The target is the pyrophosphatase ppaX from Companilactobacillus, or possibly one domain of it. The site is a patch of surface where short stretches of strand and loop lie among helices, presenting a mix of acidic side chains, hydrophobic side chains and exposed backbone.

Target sequence: MLKNILFDIDGTITDTEYTIIKSFQALLLQEKGLSVKDEDLYYILGIPGEDGMRRFADDENDLNDLLEKWRILIAQYSNYSTVFDGMEELLSNLNKDNLNLGIITSKTHQELKNDFERFNLNKYFDIFVTASDTKKHKPNPDPILKALDLLDAKPDNSIYIGDSIYDMRCAHGANLPFALATWGAKNNPEFEQAEYKLKSPDSLMKIIL

Starting minibinder, 68 residues long: SDPRLEEFIASVPGLPEAAKKYIRRLFRKMVKQGRKEVTPVEASMLAIHGLTPEHQREFERVVAVRLQ

Predicted starting complex, target first:
Amino acid sequence: MLKNILFDIDGTITDTEYTIIKSFQALLLQEKGLSVKDEDLYYILGIPGEDGMRRFADDENDLNDLLEKWRILIAQYSNYSTVFDGMEELLSNLNKDNLNLGIITSKTHQELKNDFERFNLNKYFDIFVTASDTKKHKPNPDPILKALDLLDAKPDNSIYIGDSIYDMRCAHGANLPFALATWGAKNNPEFEQAEYKLKSPDSLMKIIL
Amino acid sequence: SDPRLEEFIASVPGLPEAAKKYIRRLFRKMVKQGRKEVTPVEASMLAIHGLTPEHQREFERVVAVRLQ
């Protein structure tokens, strides 16, 4: 019987792909003079921003400068980000059950504050594990292991919902089942390994019941 | 449940149910460990739940009283 329900944010709770991809493209054009196609940037979806930025940075100082400038551009595109249809209703329904809800995200603590807090969804979650909270990040299991520790929980009554291969690998490395949020996911044959494929947020209720 | 903890929880306005659940869990963990101060991760968690540094200090005082 499931007791602990863990969620990714970007591509799972919030529809942020346009914001992330377009702000990153604008950054690369502005700072590096590079015009890069959308599909060549999909690799950044689901990893920490720092990890995605490294291939474009000359050194650590340049990396930090690029990250700060990107934060400003993300703010400019933030109006394009929304909560996926049905997600808040799901969280509200889960909050009425005696369940523990958690977030596991590749966002840093500051990014969570800047980019997620405005949706007023924090109230549904017992715990938050950010990229700032572990040394190793997705696809390593460390973020989920930290969440289980914070909840005093076991893998056998826990599930992770996400939209990327990094989420699935993180879950499986921690011995959790993975539920694919298809509404935010890119096609990938590896998702055949997902224990569940959710067509909509509402579909999760059938697994928990 | 600890009456002093519940009084603390009630004293923080607008605290959602998920935040209350986390605070109760953290209290039990700290008491079991004999620990009077939150870790940096736990402090961040309290802040995400809307607790101020003053609220954190009062929470820690409630733990300390229980450990006496």
């Amino acid at each position: 019987m499931l007791k602990n329900i863990l969620f990714d944010i970007d591509g799972t709770i919030t529809d942020t792909e346009y914001t992330i991809i377009k702000s990153f493209q604008a950054l690369l054009l502005q700072e590096k003079g590079l015009s890069v196609k959308d599909e060549d940037l999909y690799y950044i979806l689901g990893i920490p921003g720092e990890d995605g930025m490294r291939r474009f940075a000359d050194d650590e100082n340049d990396l930090n400068d690029l990250l700060e400038k990107w934060r400003i551009l993300i703010a400019q595109y933030s109006n394009y980000s929304t909560v996926f249809d049905g997600m808040e209703e799901l969280l509200s329904n889960l909050n009425k059950d005696n369940l523990n809800l958690g977030i596991i995200t590749s966002k840093t603590h500051q990014e969570l504050k800047n980019d997620f807090e405005r949706f007023n969804l924090n109230k549904y979650f017992d715990i938050f594990v950010t990229a700032s909270d572990t040394k190793k990040h997705k696809p390593n299991p460390d973020p989920i292991l930290k969440a289980l520790d914070l909840l005093d929980a076991k893998p056998d009554n826990s599930i992770y919902i996400g939209d990327s291969i990094y989420d699935m690998r993180c879950a499986h490395g921690a011995n959790l089942p993975f539920a694919l949020a298809t509404w935010g996911a890119k096609n990938n044959p590896e998702f055949e390994q997902a224990e569940y494929k959710l067509k909509s947020p509402d579909s999760l209720m059938k697994i928990i019941l | 449940s600890d009456p002093r903890l519940e009084e603390f929880i009630a004293s923080v306005p607008g605290l959602p149910e998920a935040a209350k659940k986390y605070i109760r869990r953290l209290f039990r963990k700290m008491v079991k460990q004999g620990r009077k101060e939150v870790t940096p991760v736990e402090a961040s968690m309290l802040a995400i739940h809307g607790l101020t540094p003053e609220h954190q200090r009062e929470f820690e005082r409630v733990v300390a009283v229980r450990l006496q």

The binder meets the site mainly through its second and third helices, which lie against the target's Asp126, Ile127 and Phe128 and their surroundings. Each variant below is built on the current lead, the best design up to that point, and compared with it. All structures and outcomes here are computed from models of the interface, not measured.

## Variant 1: P16D + M45Y

With P16D + M45Y, the binder is predicted to bind far worse than the starting design. Originally, its loop residue Pro16 rests against the target's Lys123, and Met45, in helix 3, lies on the target's Ile127 and Phe128. The variant cannot be placed reliably on the target. A bulky tyrosine may crowd the strand, or aspartate may suit the loop poorly, but the two effects cannot be separated. Neither replacement is kept.

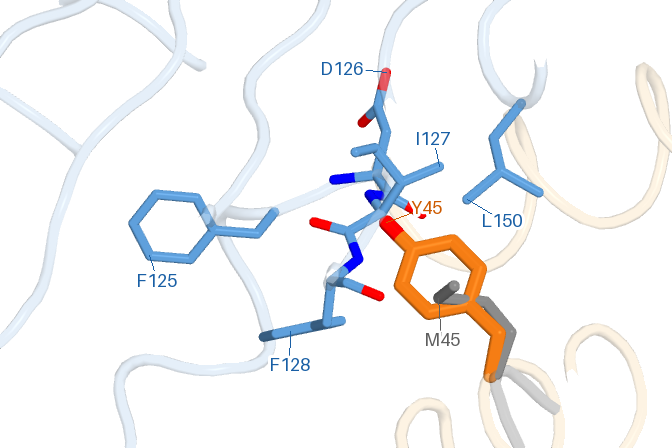
M45Y overlaid on the earlier pose near target residues Ile127 and Phe128, with the old side chain in gray, the new one in orange and the target's residues in blue. These views use one predicted model apiece and draw its polar contacts as dashes; the text follows the consensus of the predictions, so the two can differ.

## Variant 2: K21N

K21N is predicted to be strongly deleterious. Lys21, in binder helix 2, forms a salt bridge with the target's Asp126 and a hydrogen bond to the backbone of its Leu99. With asparagine, no convincing complex emerges, probably because a short, neutral side chain supplies neither the reach nor the charge.

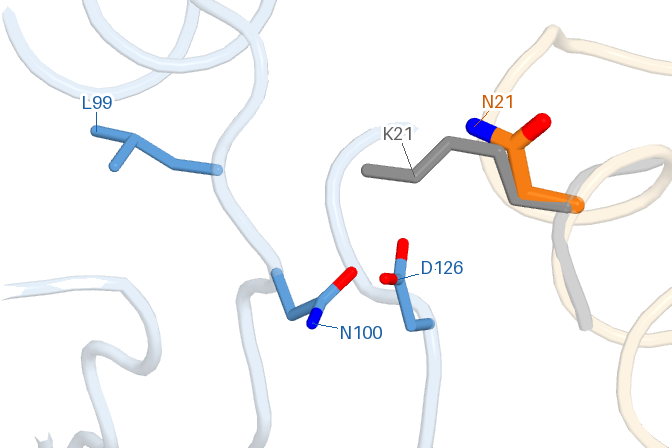
K21N superimposed on the earlier pose, beside target residues Leu99, Asn100 and Asp126.

## Variant 3: R25Y

The modelled interface deteriorates sharply with R25Y, so the starting design remains the current lead. From helix 2, the binder's Arg25 pairs with Asp126, hydrogen-bonds to Asn100 and leans on Leu151 of the target. Tyrosine leaves the binder's position unresolved. Its ring could in principle cover a leucine, but it has no positive charge to offer an aspartate.

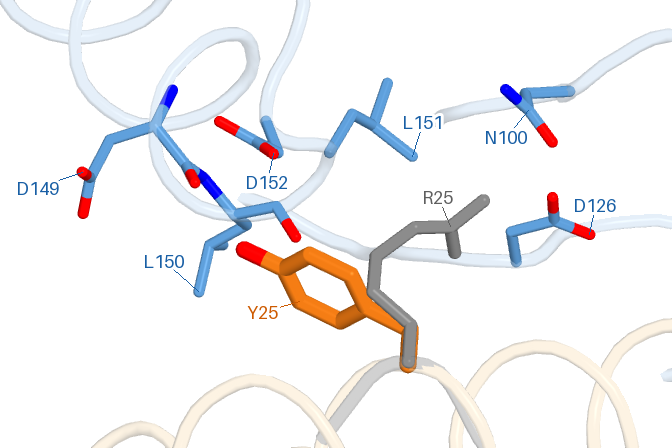
R25Y overlaid on the earlier pose, with target residues Asn100, Asp126 and Leu151.

## Variant 4: P16S

P16S is predicted to stabilize the complex greatly, and this variant becomes the current lead. Proline in the binder's loop only rests against the target's Lys123, whereas serine keeps that contact and adds a hydrogen bond to the same residue's backbone. Proline cannot donate a hydrogen bond and restricts the chain's shape, so the gain plausibly comes from a small polar residue that lets the loop meet the target's main chain.

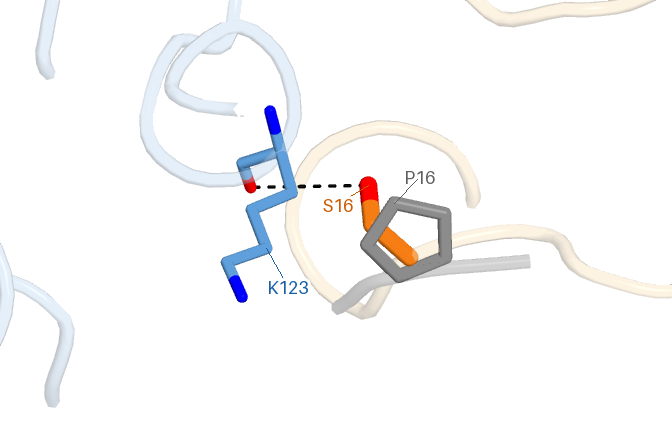
P16S next to the target's Lys123.

## Variant 5: I48E

I48E is far inferior by the score and is dropped. In the current lead, Ile48 of helix 3 nestles against the target's His109 and Phe128. Glutamate yields no dependable binding arrangement. The likely cost is trading a hydrophobic contact for a charge that must shed water to sit against those rings.

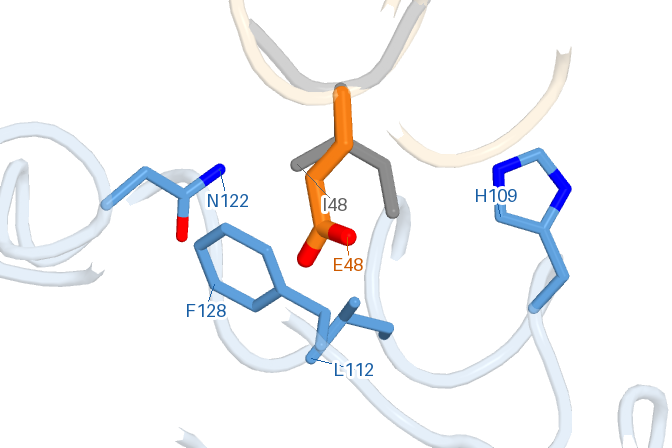
I48E placed on the earlier pose, among target residues His109, Leu112 and Phe128.

## Variant 6: K29R

The K29R variant is predicted to bind worse, so lysine stays. Lys29, in binder helix 2, forms a salt bridge with the target's Asp149 and a hydrogen bond to its backbone. Arginine preserves both and also presses against that aspartate, so the contacts do not explain the loss.

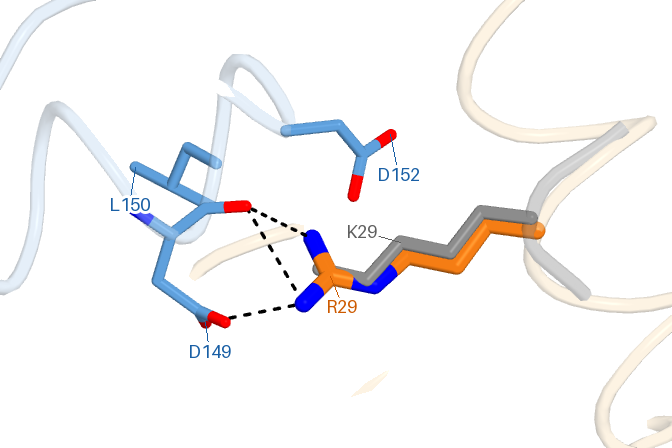
K29R beside target residues Asp149, Leu150 and Asp152.

## Variant 7: K21R + K32R

The modelled interface improves with K21R + K32R, and both helix 2 replacements are carried forward. Like the lysine before it, the binder's Arg21 engages the target's Asp126 and Leu99 backbone. It also lies against Asp126 and exchanges a hydrogen bond to the target's Asn100 for one to Asn95.

The binder's Lys32 has no consistent partner, but Arg32 reaches the target's Asp152 to form a salt bridge. Nearby, the binder's Arg25 gains a hydrogen bond to the target's backbone at Leu151. Arginine's broad, charged tip seems well suited to this acidic surface, although this variant alone cannot show which replacement matters.

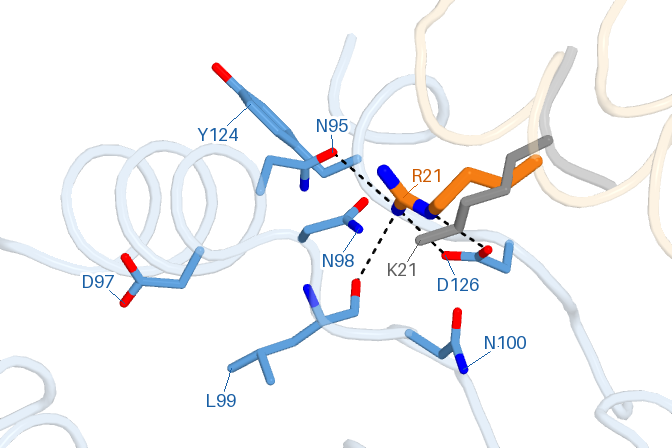
K21R with target residues Asn95, Leu99, Asn100 and Asp126.

## Variant 8: R21F

R21F is predicted to destabilize the complex severely and is not kept. The binder's Arg21 ties together the target's Asn95, Leu99 and Asp126 through polar interactions, and with phenylalanine there is no trustworthy placement of the binder. As with asparagine at this position, losing the charge opposite Asp126 is a likely cause.

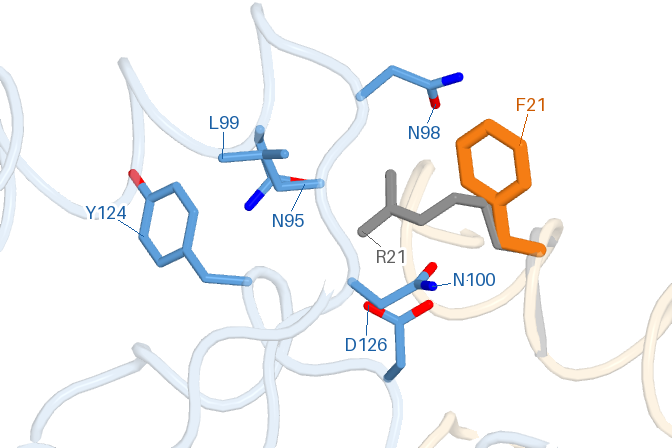
R21F overlaid on the earlier pose, near target residues Asn95, Leu99 and Asp126.

## Variant 9: R25W

A binder carrying R25W is predicted to bind much worse. In the current lead, Arg25 pairs with the target's Asp126 and hydrogen-bonds to its Asn100 and Leu151 backbone. Tryptophan, like tyrosine earlier, gives no well-defined complex. Aromatic bulk appears to be a poor substitute for this polar network, and arginine stays.

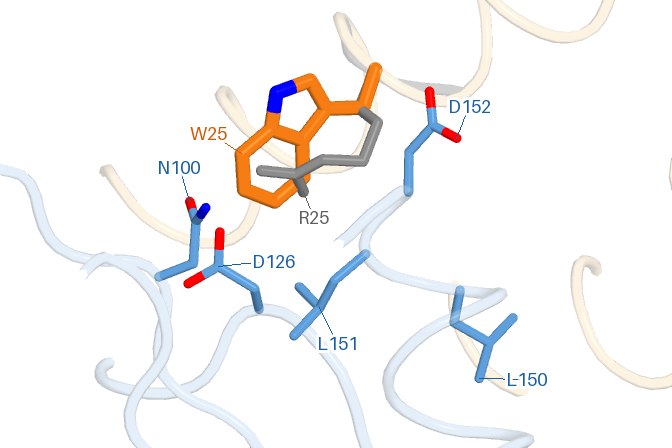
R25W superimposed on the earlier pose, with target residues Asn100, Asp126 and Leu151.

## Variant 10: R21H

By the score, R21H is far inferior to the current lead. The binder gives up the arginine that bridges to the target's Asp126, and its position on the target becomes uncertain. Histidine can form hydrogen bonds, but it is shorter and mostly uncharged at neutral pH, which suggests that polarity alone is not enough here.

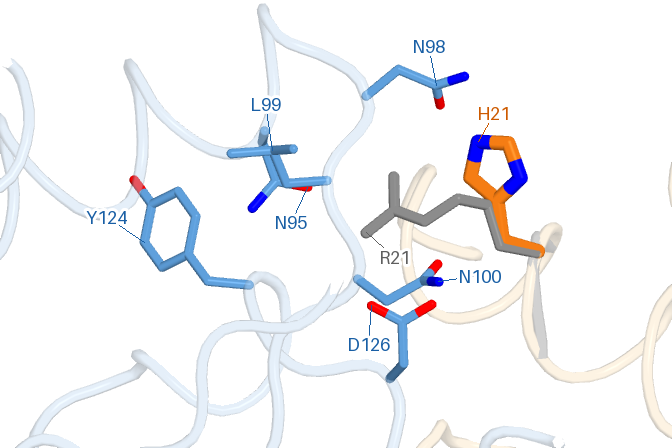
R21H placed on the earlier pose, beside target residues Asn95, Leu99 and Asp126.

## Variant 11: Y22H

Y22H is predicted to be neutral, and the current lead keeps its tyrosine. Tyr22, in binder helix 2, covers the target's Ile127. Histidine touches both Ile127 and Asp126, while the binder's Val41 picks up contact with the target's Asp133. Either ring seems able to provide the packing at this spot.

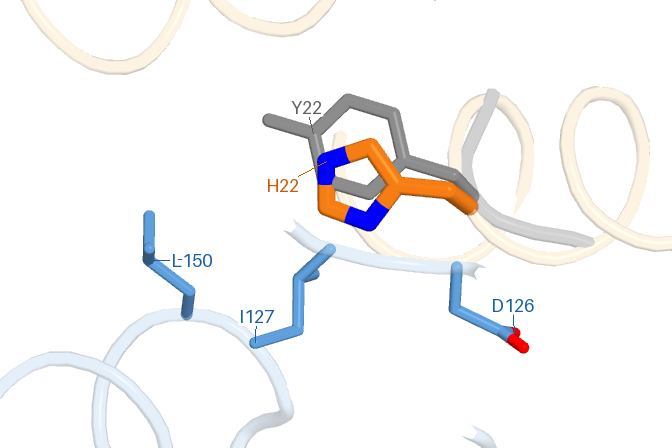
Y22H against target residues Asp126, Ile127 and Leu150.

## Variant 12: R32G

Predicted binding is about the same with R32G, which is not adopted. Glycine removes the salt bridge between the binder's Arg32 and the target's Asp152 and makes no lasting contact of its own. That bridge apparently contributes little, which points to K21R as the more likely source of the gain in variant 7.

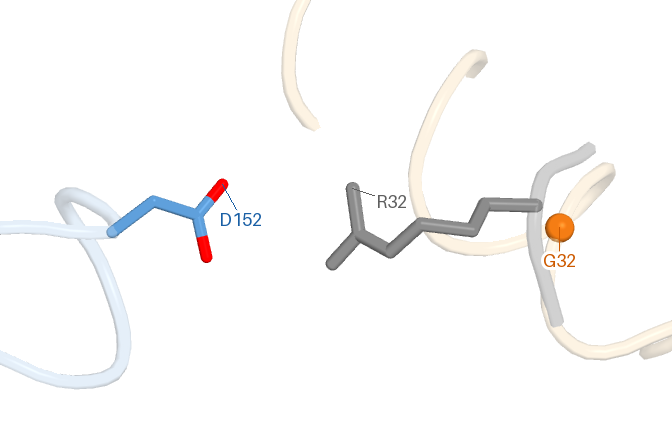
R32G opposite the target's Asp152.

## Variant 13: M45N

M45N is predicted to be strongly beneficial and joins the current lead. Met45, in binder helix 3, lies across the target's Ile127 and Phe128. Asparagine gives up Ile127 but stays against Phe128 and forms a hydrogen bond to its backbone. An amide is a natural partner for the exposed main chain of a strand, which may be why it does better than a larger hydrophobic group.

Other contacts shift too. The binder's Val41 now touches the target's Asp133, while its Ala18 loses contact with the target's Tyr124 and its Arg21 loses the hydrogen bond to the target's Leu99 backbone.

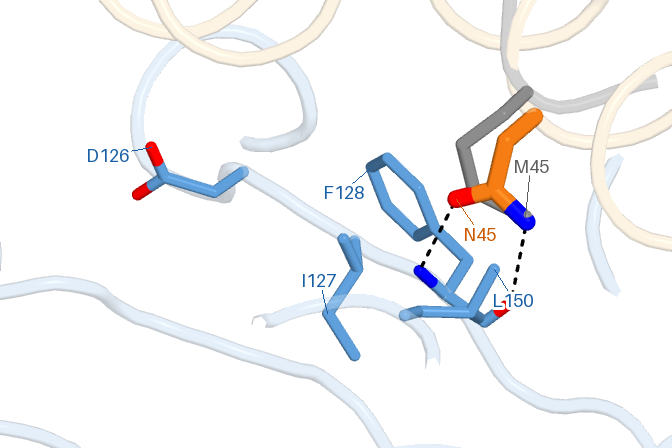
M45N alongside target residues Asp126, Ile127 and Phe128.

## Variant 14: R32H

R32H is roughly level with the current lead by the score, so arginine remains. Histidine at this binder position loses the salt bridge to the target's Asp152 and finds no regular partner. Together with the glycine result, this suggests that a salt bridge can appear in a model yet add little, perhaps because water competes for both charges.

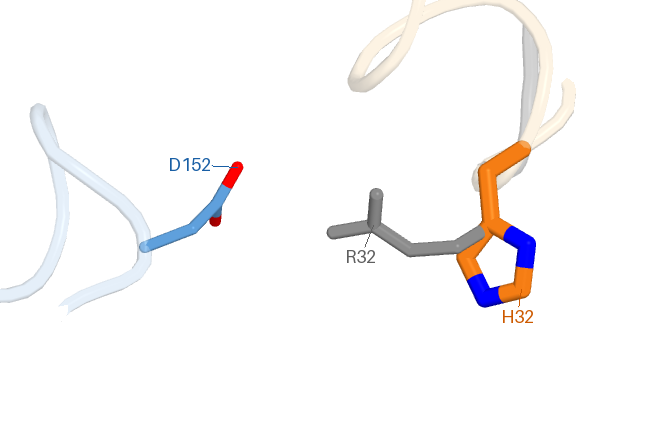
R32H near the target's Asp152.

## Variant 15: R21F

R21F, now in the design that carries Asn45, is predicted to bind far worse and is set aside. The salt bridge from the binder's Arg21 to the target's Asp126 disappears, and phenylalanine only grazes Asp126 and Asn100. The binder's Ser16 also loses its hydrogen bond to the target's Lys123 backbone, and its Ala18 parts from the target's Phe125. The charge at position 21 may therefore help seat this whole stretch of the binder.

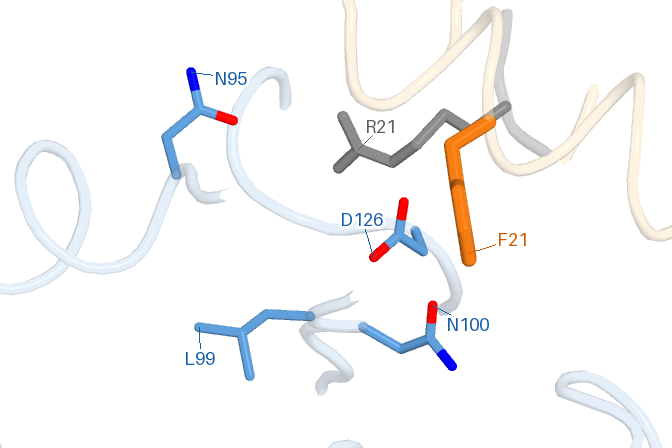
R21F with target residues Asn95, Leu99, Asn100 and Asp126.

## Variant 16: V41T

V41T leaves the predicted stability of the complex essentially unchanged, and valine is retained. Val41, in binder helix 3, sits against the target's Asp133, Lys146 and Leu150. The similarly shaped threonine keeps those contacts and adds a hydrogen bond to Asp133. That bond may only repay the cost of taking the hydroxyl out of water.

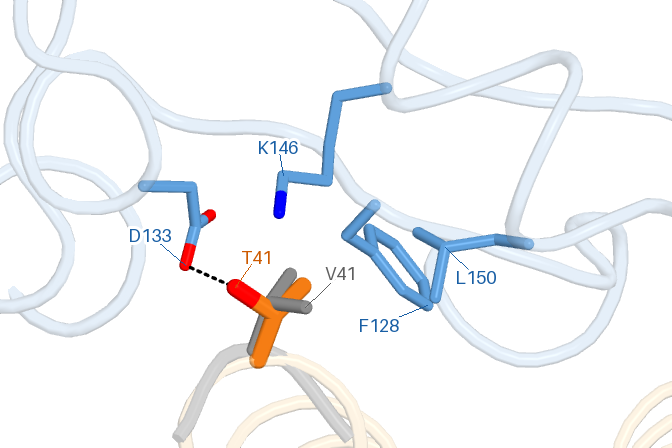
V41T among target residues Asp133, Lys146 and Leu150.

## What the target asks of a binder

The best design overall is variant 13, which carries P16S + K21R + K32R + M45N. It is predicted to bind far better than the starting design, and its interface is modelled with confidence.

Final sequence: SDPRLEEFIASVPGLSEAAKRYIRRLFRKMVRQGRKEVTPVEASNLAIHGLTPEHQREFERVVAVRLQ

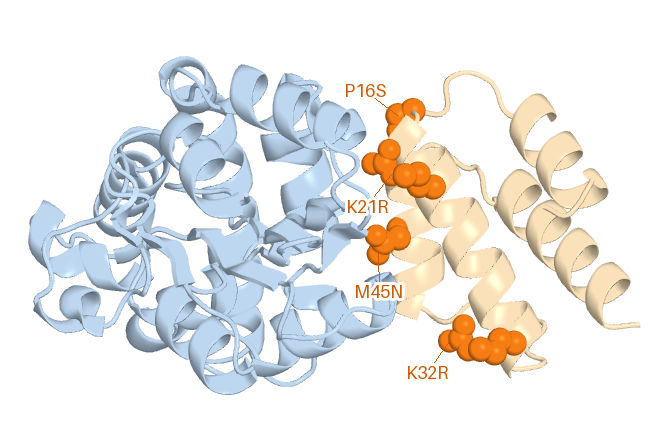
The whole final complex, with the target in pale blue, the binder in pale orange and the side chains that differ from the start as orange spheres.

The predictions favor long, positively charged side chains at binder positions 21 and 25, both facing the target's Asp126. Arginine is preferred at 25 over the rings tried, and probably surpasses lysine at 21. At position 29, opposite the target's Asp149, lysine is preferred to arginine.

They also favor small polar residues that can reach the target's backbone: serine at binder position 16 for Lys123, and asparagine at 45 for Phe128. Position 48 appears to want a hydrophobic side chain such as isoleucine against the target's His109, Leu112 and Phe128. There is more freedom at binder positions 22 (tyrosine or histidine), 32 (arginine, glycine or histidine) and 41 (valine or threonine).

The changes to avoid, by these predictions, are uncharged side chains at 21, aromatic rings at 25, glutamate at 48, and the combination of aspartate at 16 with tyrosine at 45.